Scientist: A tyrosine on our target, a transcriptional repressor from Acuticoccus, lies against the minibinder's second helix, ringed by binder side chains.

The target is: MTETTTELERIALKVLRGAPGPVGAYDVLEALKTVRPTAAAPTAYRTLAKLIDKGLAHRLESLNAYVACCAEHGGTAPLFSICDDCGVVGELADPAVASHLAAAVQREGFEAEKQVIELHGRCASCRSA

The starting binder is: MSAAERRFKYFLRFQIHKIIRESRAVKEKGASGEELKKFVIKQLEKLVKEIEFHLHYENYIRN

Folding the sequences together gives this model.
Amino acid sequence: MTETTTELERIALKVLRGAPGPVGAYDVLEALKTVRPTAAAPTAYRTLAKLIDKGLAHRLESLNAYVACCAEHGGTAPLFSICDDCGVVGELADPAVASHLAAAVQREGFEAEKQVIELHGRCASCRSA
Amino acid sequence: MSAAERRFKYFLRFQIHKIIRESRAVKEKGASGEELKKFVIKQLEKLVKEIEFHLHYENYIRN
């Protein structure tokens, strides 16, 4: 692995950590171009995949967007709440929820190796408006 | 609705909400009407690129 590849991961992670919410792959690509002008979609997606494999980032499947992994999680799977009315995304981790999900699928013979929990709904502000 | 259509619907909704929130933020920071128009145009150009990236993901990753 070259210094440029390692630097790409650092740049991508900095973008995710600095953003007020989830970030699309194009915004990540724009930052990567500061050190690799020839970067394209595959470059951005490969860099993001490496961050995910290292547990430094998560992909929100329903949004096709990315967030930095919150250090407060430890190894606990994140739960994302997504407001369909205003788009605000909340993130939390609850070890009891993660454990119950793992146990439930274990009873069916499924071993959960990775969890990302996405709940679509309405936030308190949108519900009161 | 197919799974692909549902994923695109959520993705597009997210992107549009992001543009709205960011546009409100620049207006609140004192952007002029002309500055706001330029910002919105730039965000729409980015949206086109994000859609292209979404299609690339769907074609390469096959969710």

Colleague: That is target Tyr26. All structures and binding effects here are computed, not measured. Each mutant is compared with the parent, the best design so far.

Scientist: Binder Lys49 touches that tyrosine, and Phe53 rests against target Ala25, Tyr26, Leu29, Ala41 and Tyr45. Is p.Lys49Asp + p.Phe53Ile an upgrade?

Colleague: No, it's a large predicted downgrade. No reliable bound arrangement emerges, and neither edit can be blamed alone.

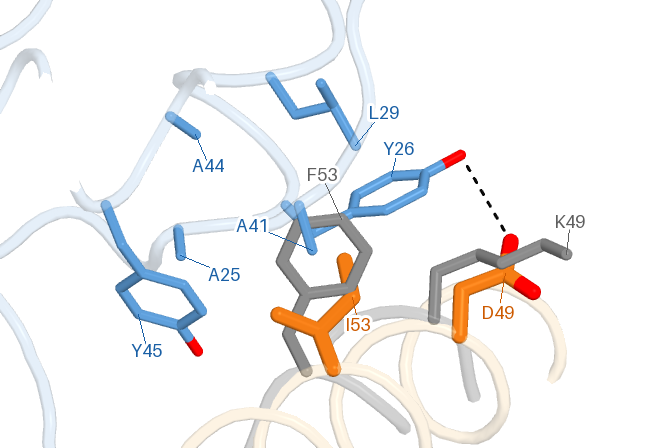
The p.Lys49Asp + p.Phe53Ile site near target Tyr26 and Tyr45, with old side chains gray, new ones orange and target residues blue. Dashes in these pictures mark polar contacts in a single prediction; the text follows the consensus of the predictions, so the two can differ.

Scientist: Binder His17, in the first helix, hydrogen-bonds to the target backbone at Asp84 and Asp85, as Glu50 does at Tyr26 and Asp27. Does p.His17Leu + p.Glu50Arg bind more tightly?

Colleague: Yes, more tightly in the prediction, so it becomes the parent. Leu17 lies along target Asp85, Cys86 and Gly87, while Arg50 forms a salt bridge with target Asp27. Either edit could be responsible.

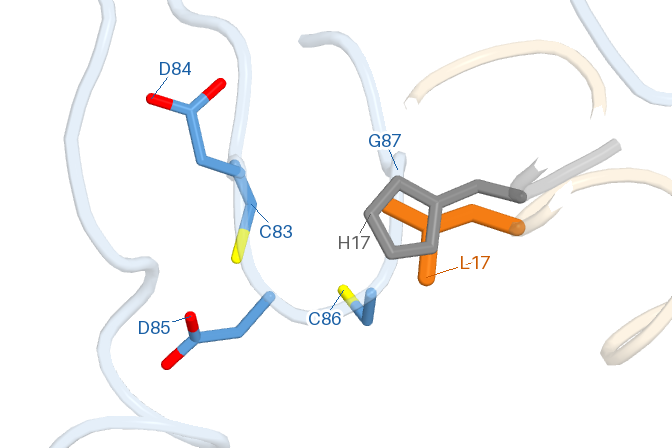
The p.His17Leu edit beside the target loop from Cys83 to Gly87.

Scientist: Binder Tyr57 now touches target Ala41 and Tyr45. Tighter or looser after p.Tyr57Val?

Colleague: Far looser, as modelled, with no dependable placement on the target. Valine probably lacks the ring's reach.

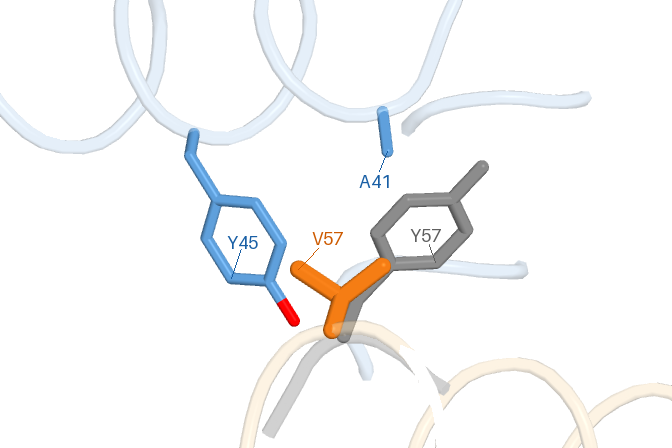
The p.Tyr57Val edit near target Ala41 and Tyr45.

Scientist: Binder Lys29, in the first helix, has no lasting target contact. Following p.Lys29Gln, how does binding compare?

Colleague: It's predicted to be comparable, so the parent stays. Glutamine finds no partner either.

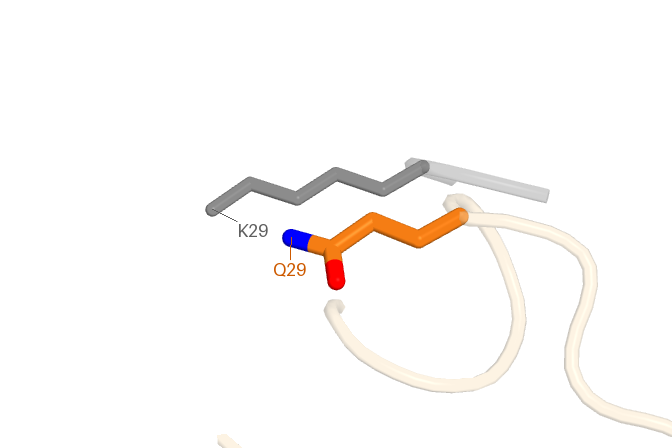
The p.Lys29Gln edit, with no target residue nearby.

Scientist: Binder Phe11 grazes target Ser62, Leu63 and Asn64. Is p.Phe11Met an upgrade?

Colleague: No, a predicted downgrade. Methionine brushes only Ser62 and Leu63, and binder Leu17 loses target Gly87. A rigid, nonpolar ring may seat this helix better.

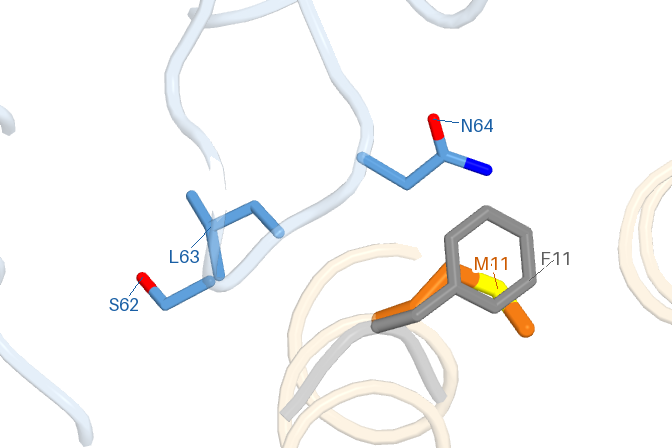
The p.Phe11Met edit near target Ser62, Leu63 and Asn64.

Scientist: Binder Phe53 sits against target Ala25, Tyr26, Ala41 and Tyr45. Does the p.Phe53Val mutant bind more tightly?

Colleague: Yes, it's computed to, and it becomes the parent. Valine keeps most of that packing and gains a backbone hydrogen bond with Tyr45, while binder Tyr57 regains a hydrogen bond to target Arg59. Less bulk may let the helix settle better.

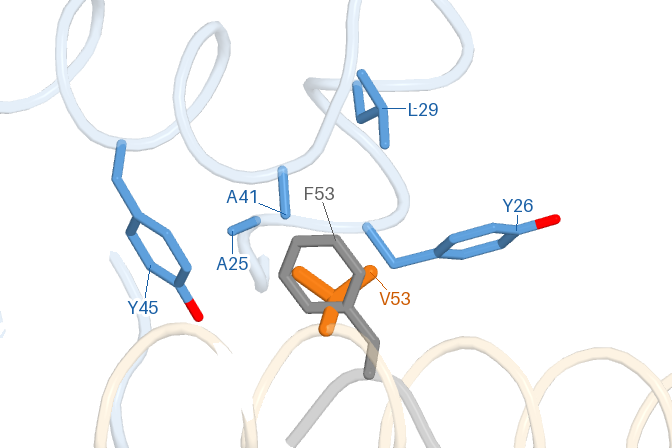
The p.Phe53Val edit among target Ala25, Tyr26, Ala41 and Tyr45.

Scientist: Binder Lys49 leans on target Tyr26. Tighter or looser after p.Lys49Arg?

Colleague: Neither, really, by prediction, so lysine stays. Arginine meets the same ring, and either long, positive side chain seems to serve.

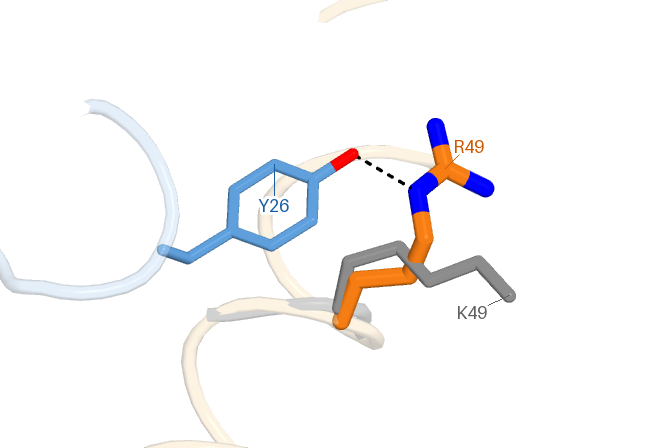
The p.Lys49Arg edit beside target Tyr26.

Scientist: Binder Lys38, in the second helix, makes no consistent target contact. How does p.Lys38Glu compare with the parent?

Colleague: It's predicted to bind better and is carried forward. Glutamate makes no stable contact either, so the contacts don't explain the gain.

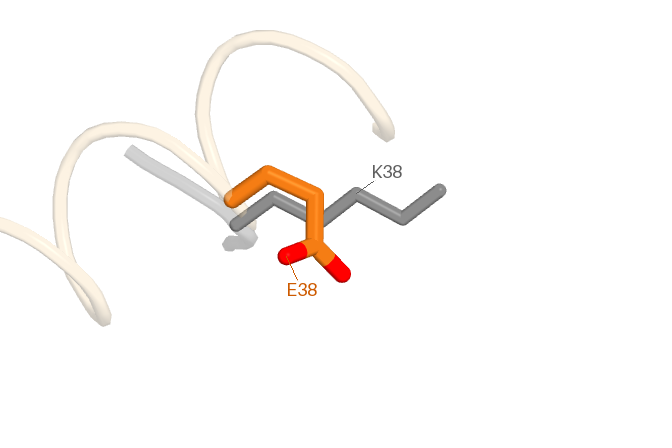
The p.Lys38Glu edit, with no target residue close enough to draw.

Scientist: Binder Phe11 now rests on target Leu63. Is p.Phe11Tyr an upgrade?

Colleague: No, a computed downgrade. Tyrosine meets target Asn64 instead, and binder Arg13 trades its salt bridge with target Asp84 for a backbone hydrogen bond. The hydroxyl may draw the ring off its nonpolar partner.

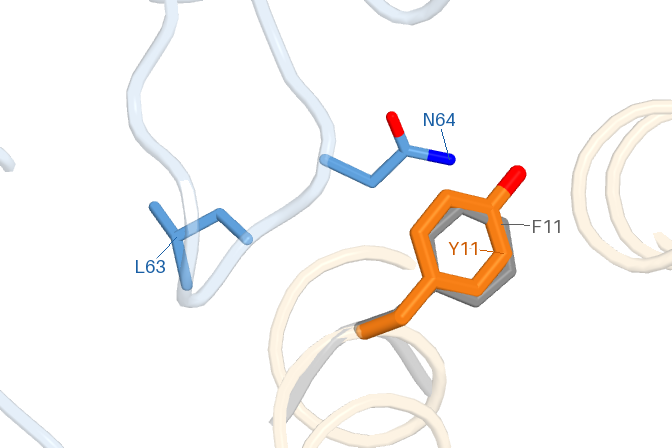
The p.Phe11Tyr edit near target Leu63 and Asn64.

Scientist: Binder Arg7 skims target Glu61 and Ser62. Does p.Arg7Glu bind more tightly?

Colleague: No, less tightly, as modelled. Glutamate lightly touches those residues and target Arg59. Repulsion from Glu61 is plausible, though such faint contacts are thin evidence.

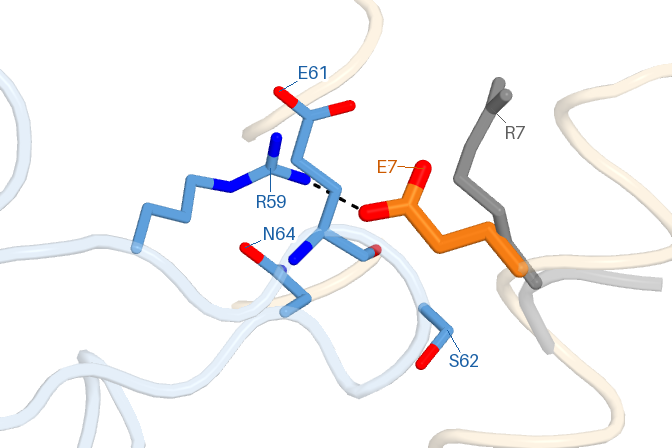
The p.Arg7Glu edit near target Arg59, Glu61 and Ser62.

Scientist: Binder Arg50 lies against target Tyr26 and pairs with Asp27. Tighter or looser after p.Arg50Met?

Colleague: Looser, by prediction. Methionine keeps the Tyr26 contact but loses the salt bridge, although binder Lys46 picks up Asp27. Packing alone seems insufficient at this polar spot.

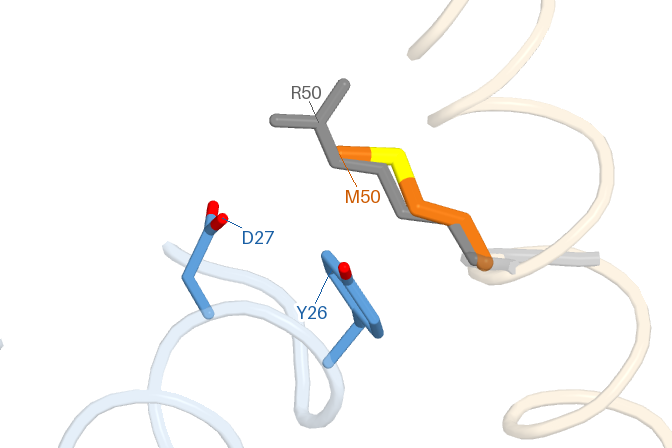
The p.Arg50Met edit beside target Tyr26 and Asp27.

Scientist: Starting from those same arginine contacts, how does p.Arg50Tyr compare?

Colleague: It's predicted to bind far worse. Tyrosine touches target Tyr26 and hydrogen-bonds to Asp27, but binder Arg21 loses its bond to the backbone of target Gly87. The bulky ring may shift the whole binder.

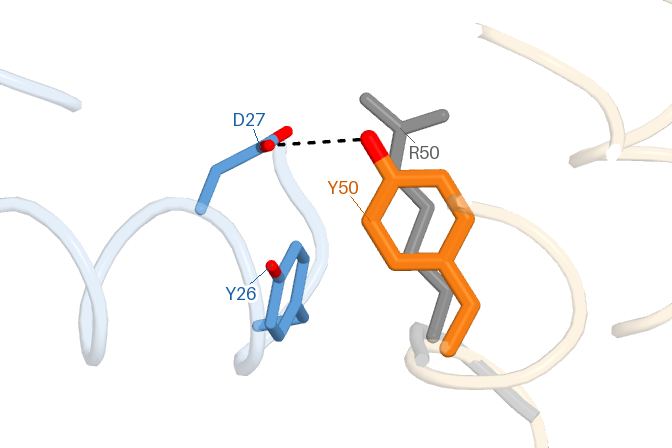
The p.Arg50Tyr edit beside target Tyr26 and Asp27.

Scientist: Binder Tyr57 now contacts target Tyr45 and Asn64 and hydrogen-bonds to Arg59. Is p.Tyr57Leu an upgrade?

Colleague: No, a large predicted downgrade. Leucine still reaches Tyr45 and Asn64 but loses Arg59, and the first helix gives up contacts with target Asp84 and Gly87. Tyrosine's length and polar tip probably both matter.

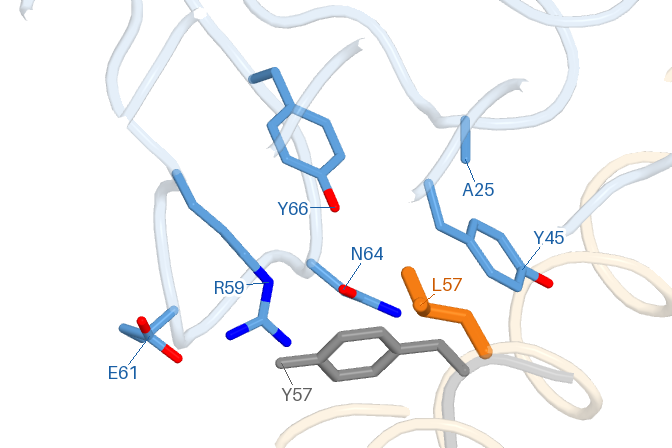
The p.Tyr57Leu edit among target Tyr45, Arg59 and Asn64.

Scientist: Binder Leu17 covers target Asp85 to Gly87, and Val53 meets target Ala25, Tyr26, Ala41 and Tyr45. Does p.Leu17Asn + p.Val53Leu bind more tightly?

Colleague: No, less tightly in the prediction. Asn17 swaps its loop packing for a hydrogen bond to the backbone of target Asp84. Leu53 keeps the backbone bond with Tyr45 but no longer nestles against it or Ala41. Either loss could matter.

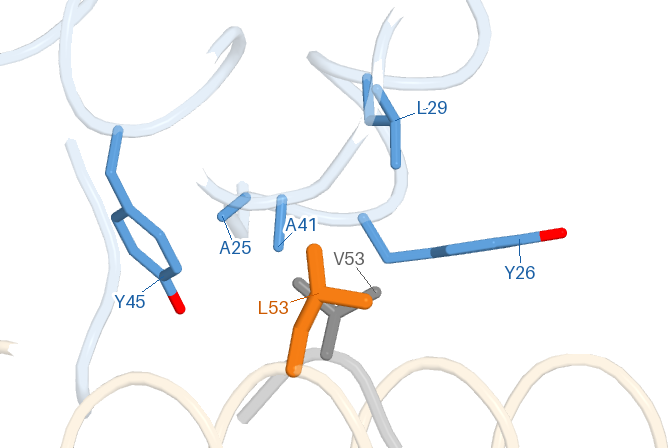
The p.Val53Leu edit among target Ala25, Tyr26, Ala41 and Tyr45.

Scientist: Binder Phe14 presses on target Pro22 and Leu63, a turn from Leu17 on its target loop. Tighter or looser after p.Phe14Ile + p.Leu17Arg?

Colleague: Far looser, as computed. Ile14 loses Pro22 and only grazes Leu63. Arg17 forms a salt bridge with target Asp85 but leaves Cys86 and Gly87. Lost packing probably outweighs the new charge pair, though the edits can't be separated.

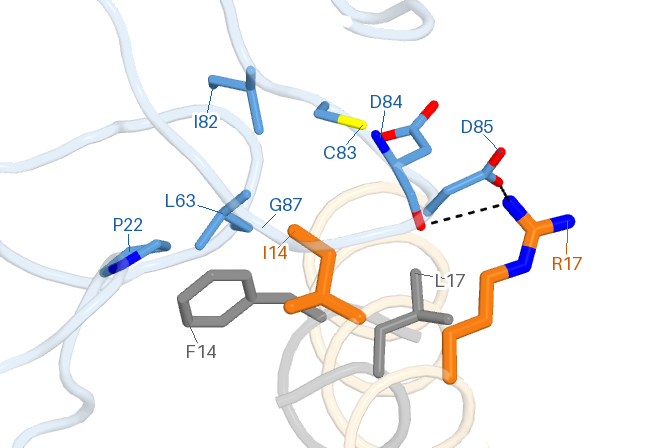
The p.Phe14Ile + p.Leu17Arg edits near target Pro22, Leu63, Asp84 and Asp85.

Scientist: Back to binder Tyr57, against target Tyr45, Arg59 and Asn64. Following p.Tyr57Glu, how does binding compare?

Colleague: It's predicted to be worse. Glutamate keeps Tyr45 and hydrogen-bonds to target Tyr66, but doesn't pair with Arg59 despite their opposite charges. The new bond may only partly make up for the ring.

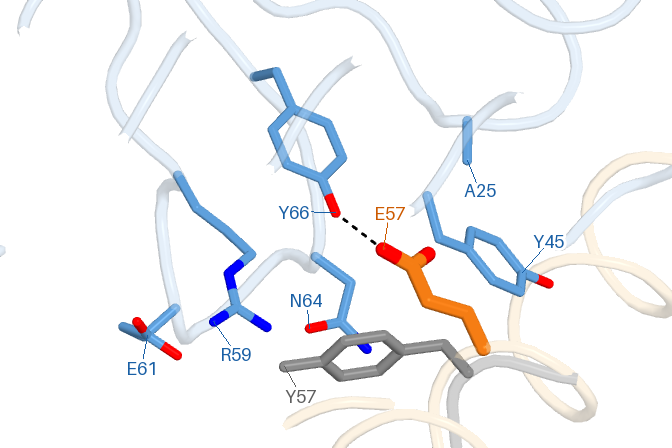
The p.Tyr57Glu edit among target Tyr45, Arg59 and Tyr66.

Scientist: Binder Arg50 still touches target Tyr26 and pairs with Asp27. Is p.Arg50Glu, restoring the starting residue, an upgrade?

Colleague: Yes, a predicted upgrade, and it becomes the parent. Glutamate fits against target Gly24 and Tyr26 and hydrogen-bonds to the backbone of Tyr26 and Asp27, while binder Lys46 forms salt bridges with target Asp27 and Glu30. Backbone amides at the start of a helix suit a carboxylate, which may outweigh repulsion from Asp27. This also hints that Leu17 drove the earlier paired gain, though the background has since changed.

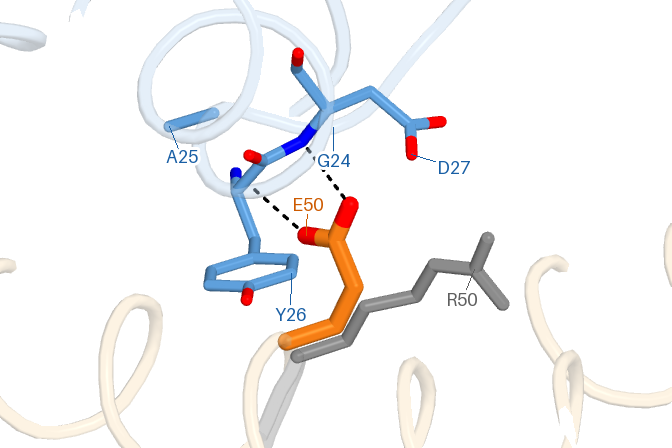
The p.Arg50Glu edit beside target Gly24, Ala25, Tyr26 and Asp27.

Scientist: Which design is best overall?

Colleague: That one, which differs from the start by p.His17Leu + p.Lys38Glu + p.Phe53Val. It is predicted to bind far better than the start, with a confidently modelled interface.

Its sequence is: MSAAERRFKYFLRFQILKIIRESRAVKEKGASGEELKEFVIKQLEKLVKEIEVHLHYENYIRN

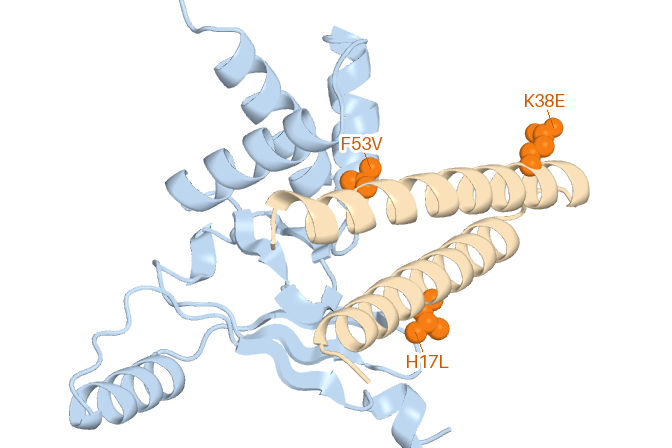
The final complex, with the target pale blue, the binder pale orange and side chains that differ from the start as orange spheres.

Scientist: So what does this target want from a binder?

Colleague: On the binder's first helix, the predictions favor nonpolar packing: Phe11 on target Leu63 and, judging from paired edits only, Phe14 on target Pro22 and Leu63 and Leu17 along target Asp85 to Gly87. Binder Arg13 and Arg21 add polar contacts to that loop, though neither is varied.

On the second helix, they favor Glu50 at the target backbone of Tyr26 and Asp27, with binder Lys46 meeting the nearby acids. They also favor a compact Val53 against target Ala25 and Tyr45, and Tyr57 spanning target Tyr45 and Arg59. Binder position 49 takes lysine or arginine, and Glu38 is preferred for reasons unclear.

They disfavor methionine or tyrosine at binder positions 11 and 50, glutamate at 7, and valine, leucine or glutamate at 57. They also caution against choosing by charge alone, since a salt bridge can cost more in packing or backbone hydrogen bonds than it returns.